# Redesigning a minibinder for an SCP2 domain-containing protein

The target is an SCP2 domain-containing protein: MSLKNDKFPSSAAFDEINNALNASEADRKDAMKQGNAVFAFTLKNAAGETESWHIDLKNKGAVGTGVGEKPTVTLSLSESDFGSLVAGKANAQRLFMSGKLKIKGDVMKATKLDPILKKAQTKAKL

The starting binder: QMSERLREFIREYLGSFREFIEEKLKEFEEEEEEEEDEEERRRRFREELAAELLGNKALAIIQFLLHR

All structures and outcomes here are computed predictions, and none has been measured.

## Threonine in place of Glu52, glutamine in place of Leu65

Binder Glu52 grazes target Phe96 and Ile103, while Leu65 rests against target Ala20 and Leu21. This design scores below the starting binder, which remains the parent. Thr52 meets target Phe96, but Gln65 makes only glancing contact. A polar amide probably suits that greasy patch less than leucine does, though either change could be responsible.

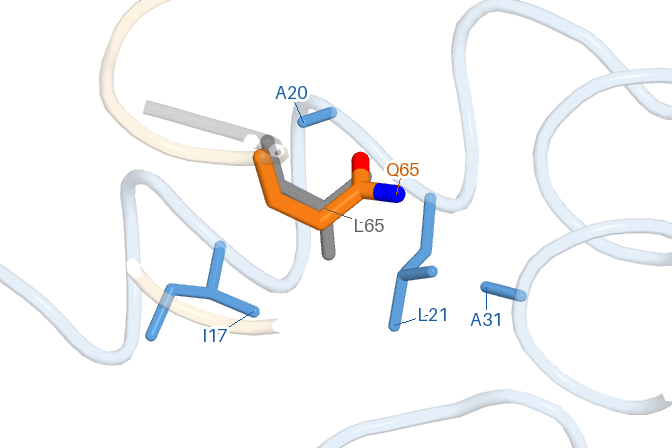
Glutamine (orange) in place of Leu65 (gray), with target Ala20 and Leu21 (blue). Each close-up shows one of several predicted models, with close polar atoms joined by dashes; the discussion ignores those that don't recur across predictions.

## Lysines in place of Phe20 and Leu54, isoleucine in place of Leu65

Binder Phe20 brushes target Gln93, Leu54 nestles among target Phe39, Val73 and Val107, and Leu65 covers target Ala20 and Leu21. The result is a far poorer predicted binder. It cannot be placed reliably on the target, so its contacts are unknown. Burying charge at position 54 is a plausible cause.

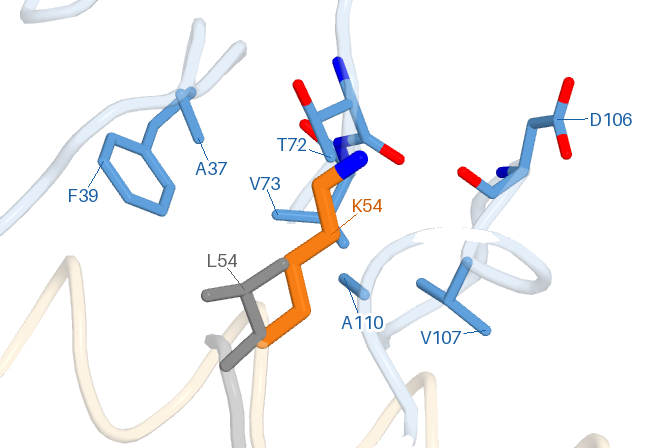
Lysine in place of Leu54, overlaid on the parent's pose near target Phe39, Val73 and Val107.

## Lysine in place of Leu6, tyrosine in place of Leu25

On the binder's first helix, Leu6 lies against target Asp30 and Gln34, and Leu25 against target Lys123 and Ala124. The changes are expected to hurt. Lys6 finds no lasting partner and Tyr25 only skims target Leu126, suggesting a loosened helix.

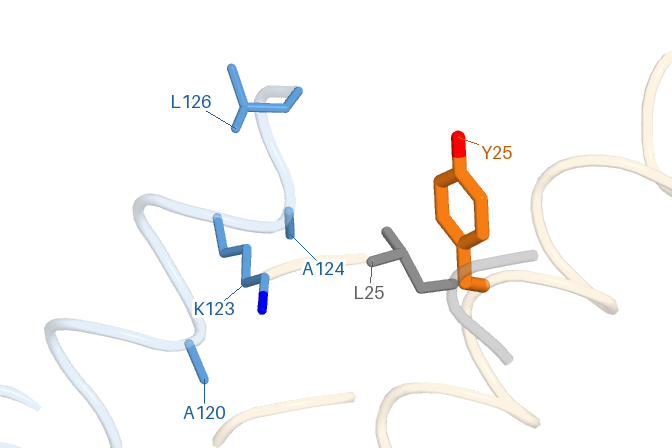
Tyrosine in place of Leu25, near target Lys123, Ala124 and Leu126.

## Asparagine in place of Met2, alanine in place of Gly55, arginine in place of Gln63

Binder Met2 grazes target Asp27 and Asp30, Gly55 lightly touches target Val73, Leu75 and Ile103, and Gln63 hydrogen-bonds to target Leu85's backbone. This design scores above the parent and replaces it. Arg63 lies against target Val86 and bonds to its backbone, while Asn2 and Ala55 touch little. Arginine's reach may help, as may alanine's preference for helices.

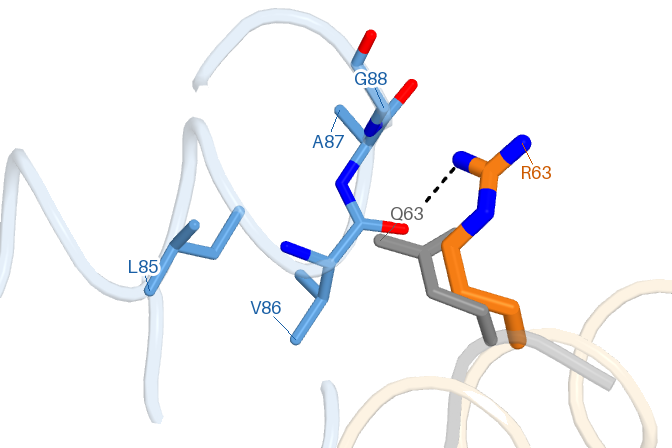
Arginine in place of Gln63, beside target Leu85, Val86 and Ala87.

## Phenylalanine in place of Asn2, methionine in place of Leu49, leucine in place of Ala51

Binder Asn2 and Leu49 skim target Asp30 and Leu117 respectively, while Ala51 sits against target Phe96 and Ile103. Together the changes are predicted to weaken binding. Phe2 meets target Asp27 and Asp30, Met49 stays peripheral, and Leu51 shifts to target Lys104, Gly105 and Val107. Leucine may be too bulky for alanine's niche.

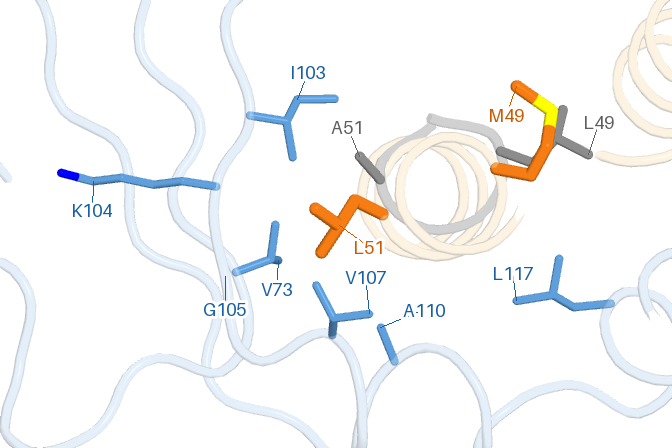
Leucine in place of Ala51 and methionine in place of Leu49, with target Val107 and Leu117.

## Phenylalanines in place of Asn2 and Arg46, leucine in place of Ala51

Two changes return, joined by one at binder Arg46, which touches target Met108 and Gln121 and bonds to target Leu126's backbone. The design scores below the parent. Phe2 and Leu51 repeat their contacts, while Phe46 keeps some packing but cannot form the hydrogen bond. That loss or the repeated changes could be responsible.

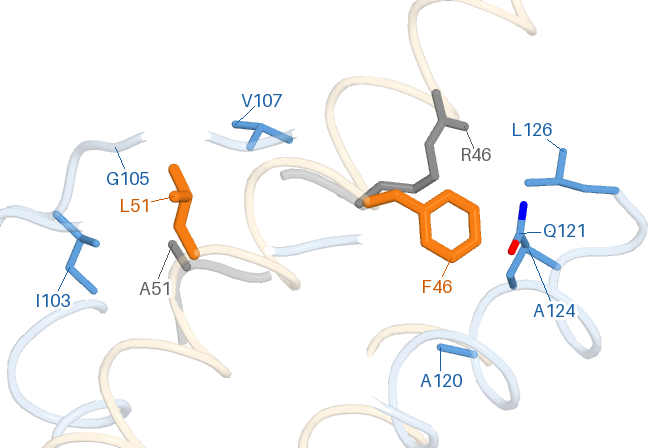
Leucine in place of Ala51 and phenylalanine in place of Arg46, with target Val107, Gln121 and Leu126.

## Methionine in place of Glu52

Glu52, on the binder's second helix, now leans on target Phe96. This single change is expected to help and is carried forward. Met52 contacts both Phe96 and Gln93 of the target. A flexible, nonpolar chain probably suits the aromatic ring better than a carboxylate does.

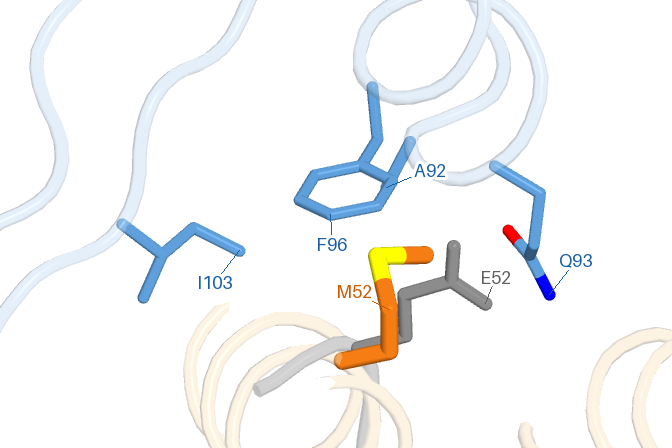
Methionine in place of Glu52, beside target Gln93 and Phe96.

## Leucine in place of Phe17, alanine in place of Leu53

Binder Phe17 rests on target Gln93, and Leu53 spans target Thr111, Asp114 and Leu117. The pair scores far below the parent. Leu17 hardly reaches its partner, and Ala53 retains only target Leu117. Shrinking both side chains likely leaves gaps.

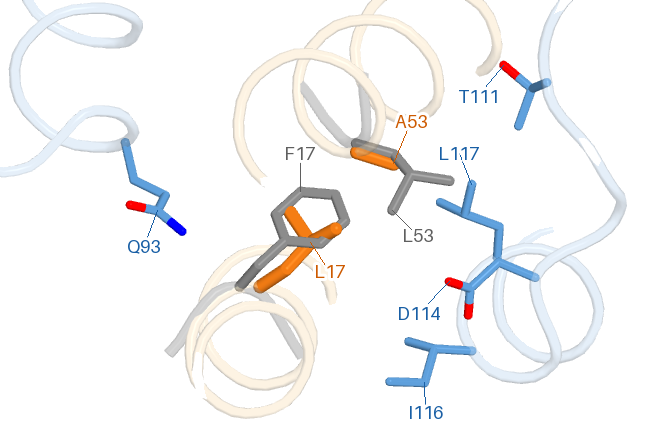
Alanine in place of Leu53 and leucine in place of Phe17, with target Gln93 and Leu117.

## Isoleucine in place of Leu53, lysine in place of Leu54

Binder Leu53 spans that same patch, while Leu54 fills a pocket of target Val73, Val107, Ala110 and Thr111. Predicted binding weakens sharply. Both new residues lose target Thr111, and Lys54 bonds to target Gly35's backbone. That bond probably cannot repay the cost of burying a charge, consistent with the earlier Lys54 design.

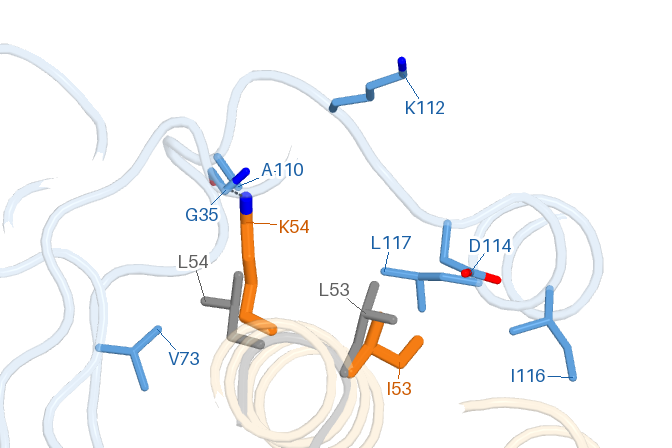
Lysine in place of Leu54 and isoleucine in place of Leu53, with target Gly35, Val73 and Leu117.

## Alanine in place of Ser3, leucine in place of Phe28

Binder Ser3 bonds through its backbone to target Asp30, and Phe28 covers target Leu126. These changes are expected to hurt considerably. Ala3 loses the bond, Leu28 has no stable partner, and binder Arg46 no longer bonds to Leu126. Both ends of the interface may loosen.

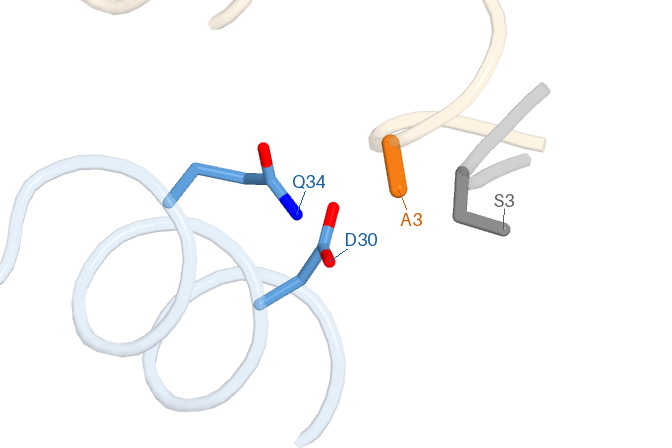
Alanine in place of Ser3 near target Asp30 and Gln34, with the parent overlaid on the new pose.

## Phenylalanine in place of Leu25, methionine in place of Glu29, glutamate in place of Asn56

Binder Leu25 contacts target Ala120, while Glu29 and Asn56 brush target Lys123 and Gln93 respectively. This is a poorer predicted binder. Phe25 moves to target Ala124, the other two gain nothing, and binder Arg63 loses its bonds to the target backbone. As with tyrosine, a ring may fit position 25 awkwardly.

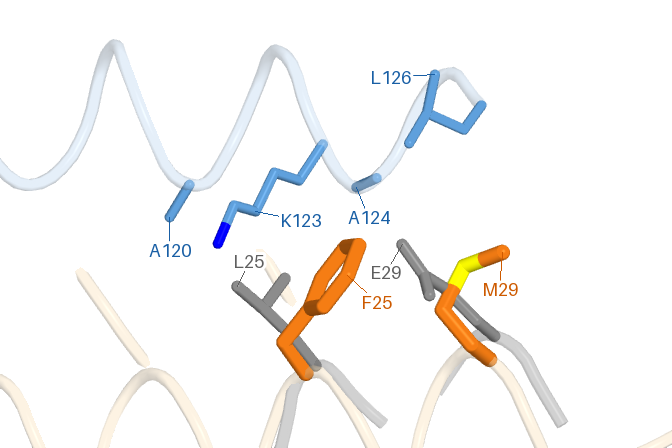
Phenylalanine in place of Leu25 and methionine in place of Glu29, with target Ala120 and Ala124.

## Glutamate in place of Arg42

Binder Arg42 bonds to the backbone of target Ala124 and Lys125 and lies against Leu126. The design scores far below the parent. Glu42 merely grazes target Lys125, and binder Arg46 loses its bond to target Leu126. The target's tail likely needs hydrogen-bond donors, which glutamate's side chain lacks.

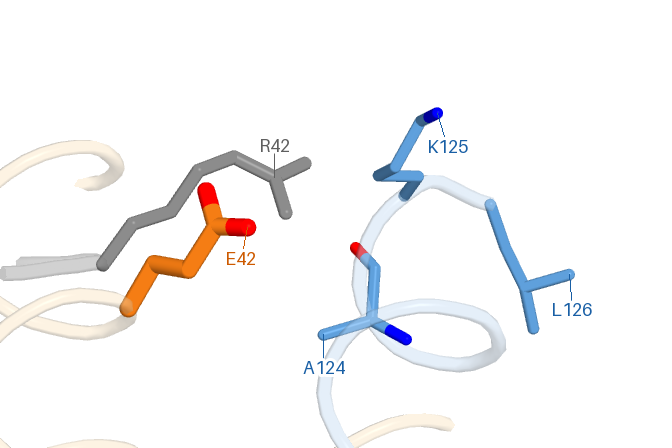
Glutamate in place of Arg42, near target Ala124, Lys125 and Leu126.

## Alanine in place of Leu6, tyrosine in place of Phe17, phenylalanine in place of Leu66

Binder Leu6 touches target Asp30, Ala31 and Gln34, Phe17 meets target Gln93, and Leu66 meets target Glu16 and Ile17. The combination is expected to hurt. Tyr17 keeps its partner and Phe66 adds target Ala13 and Val86, but Ala6 retains only Asp30. The packing lost may outweigh the packing gained.

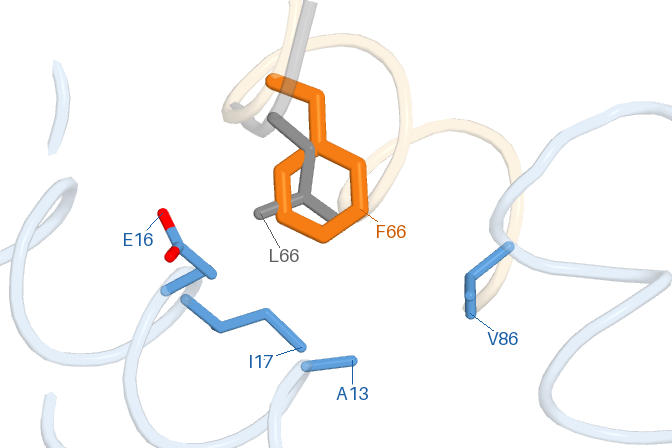
Phenylalanine in place of Leu66, among target Ala13, Glu16, Ile17 and Val86.

## Tyrosine in place of Asn56

Binder Asn56 sits just within reach of target Ala92 and Gln93. Tyrosine is predicted to weaken binding. It presses against both and hydrogen-bonds to Gln93, while binder Arg7 loses target Gln34. These contacts do not readily explain the result.

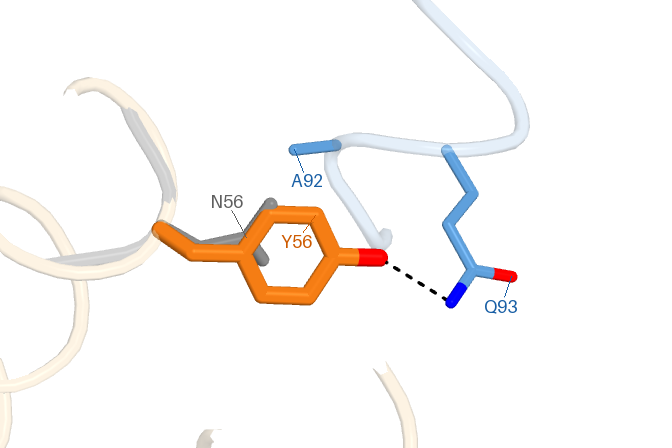
Tyrosine in place of Asn56, beside target Ala92 and Gln93.

## Histidine in place of Arg7, lysine in place of Leu53, serine in place of Leu54

Binder Arg7 leans on target Gln34, and the two leucines cover the target surface around Val73, Thr111 and Leu117. This is a much poorer predicted binder. Lys53 forms a salt bridge with target Asp114, but His7 and Ser54 scarcely touch anything. The charge pair probably cannot replace the lost hydrophobic packing.

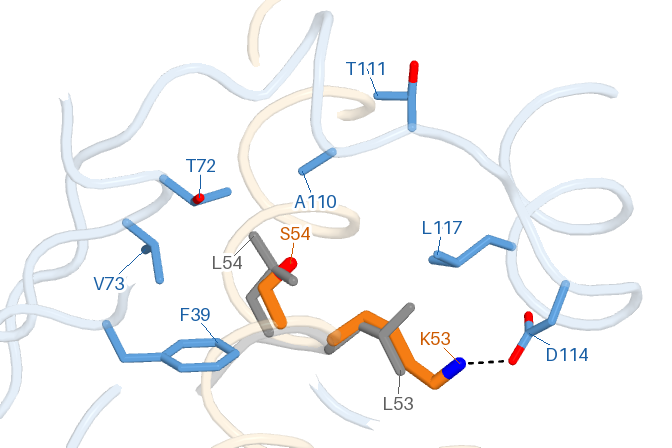
Serine in place of Leu54 and lysine in place of Leu53, with target Phe39, Val73 and Asp114.

## Asparagine in place of Ser3, valine in place of Glu48

Binder Ser3 has its backbone bond to target Asp30, and Glu48 lies against target Phe96. The design scores above the parent, and both changes are kept. Each residue keeps its partner, though Asn3 now simply rests against it, and binder Ser16 and Asn56 gain hydrogen bonds to target Gln93. Removing another charge beside Phe96 may help, but valine is not tested alone.

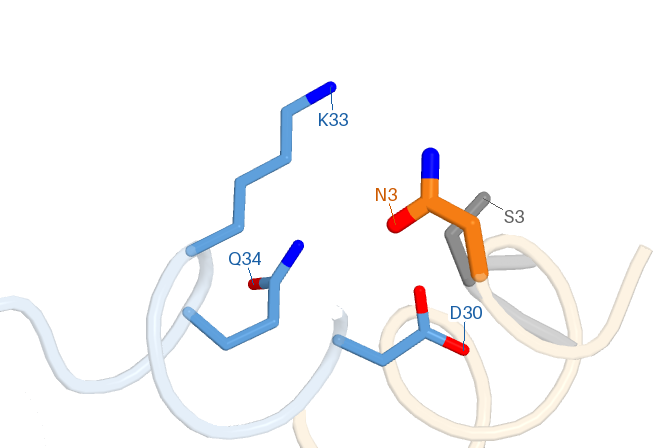
Asparagine in place of Ser3, near target Asp30, Lys33 and Gln34.

## Phenylalanine in place of Leu6

Binder Leu6 sits against target Asp30 and Gln34. The change is predicted to weaken binding greatly. Phe6 adds target Ala31, but binder Ile10 loses target Gln34, and binder Ser16 and Arg42 lose bonds to target Gln93 and Ala124. The larger ring may wedge the binder out of position.

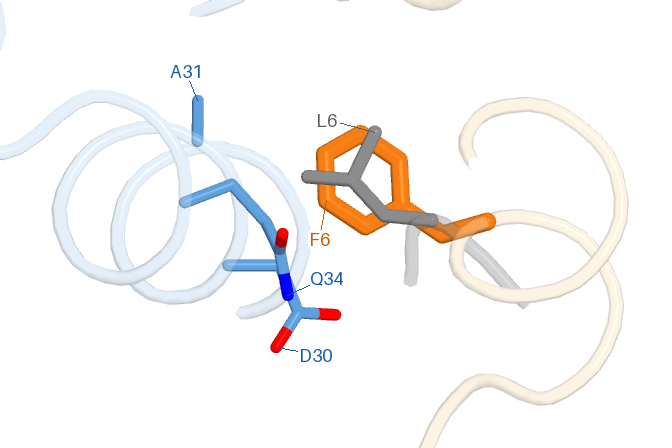
Phenylalanine in place of Leu6, beside target Asp30, Ala31 and Gln34.

## What this target wants from a binder

The best design carries Asn2, Asn3, Val48, Met52, Ala55 and Arg63, and is a far better predicted binder than the start: QNNERLREFIREYLGSFREFIEEKLKEFEEEEEEEEDEEERRRRFREVLAAMLLANKALAIIRFLLHR

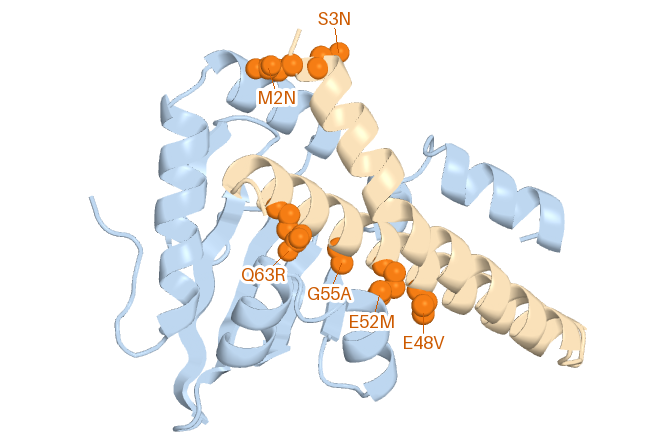
The final complex, with the target pale blue, the binder pale orange and changed side chains as orange spheres.

The predictions favor a nonpolar center on the binder's second helix: Leu53 against target Thr111 and Leu117, Leu54 among target Phe39, Val73 and Val107, and Met52, perhaps aided by Val48, against target Phe96. On either side they favor arginines that hydrogen-bond to the target backbone, most clearly binder Arg42, with Arg46 and Arg63 supported only by combined changes. On the first helix, leucine appears to suit positions 6 and 25.

The predictions argue against glutamate at binder position 42, phenylalanine at 6 and tyrosine at 56. Combined changes also warn against charged or small side chains at 53 and 54 and, more tentatively, extra bulk at 51.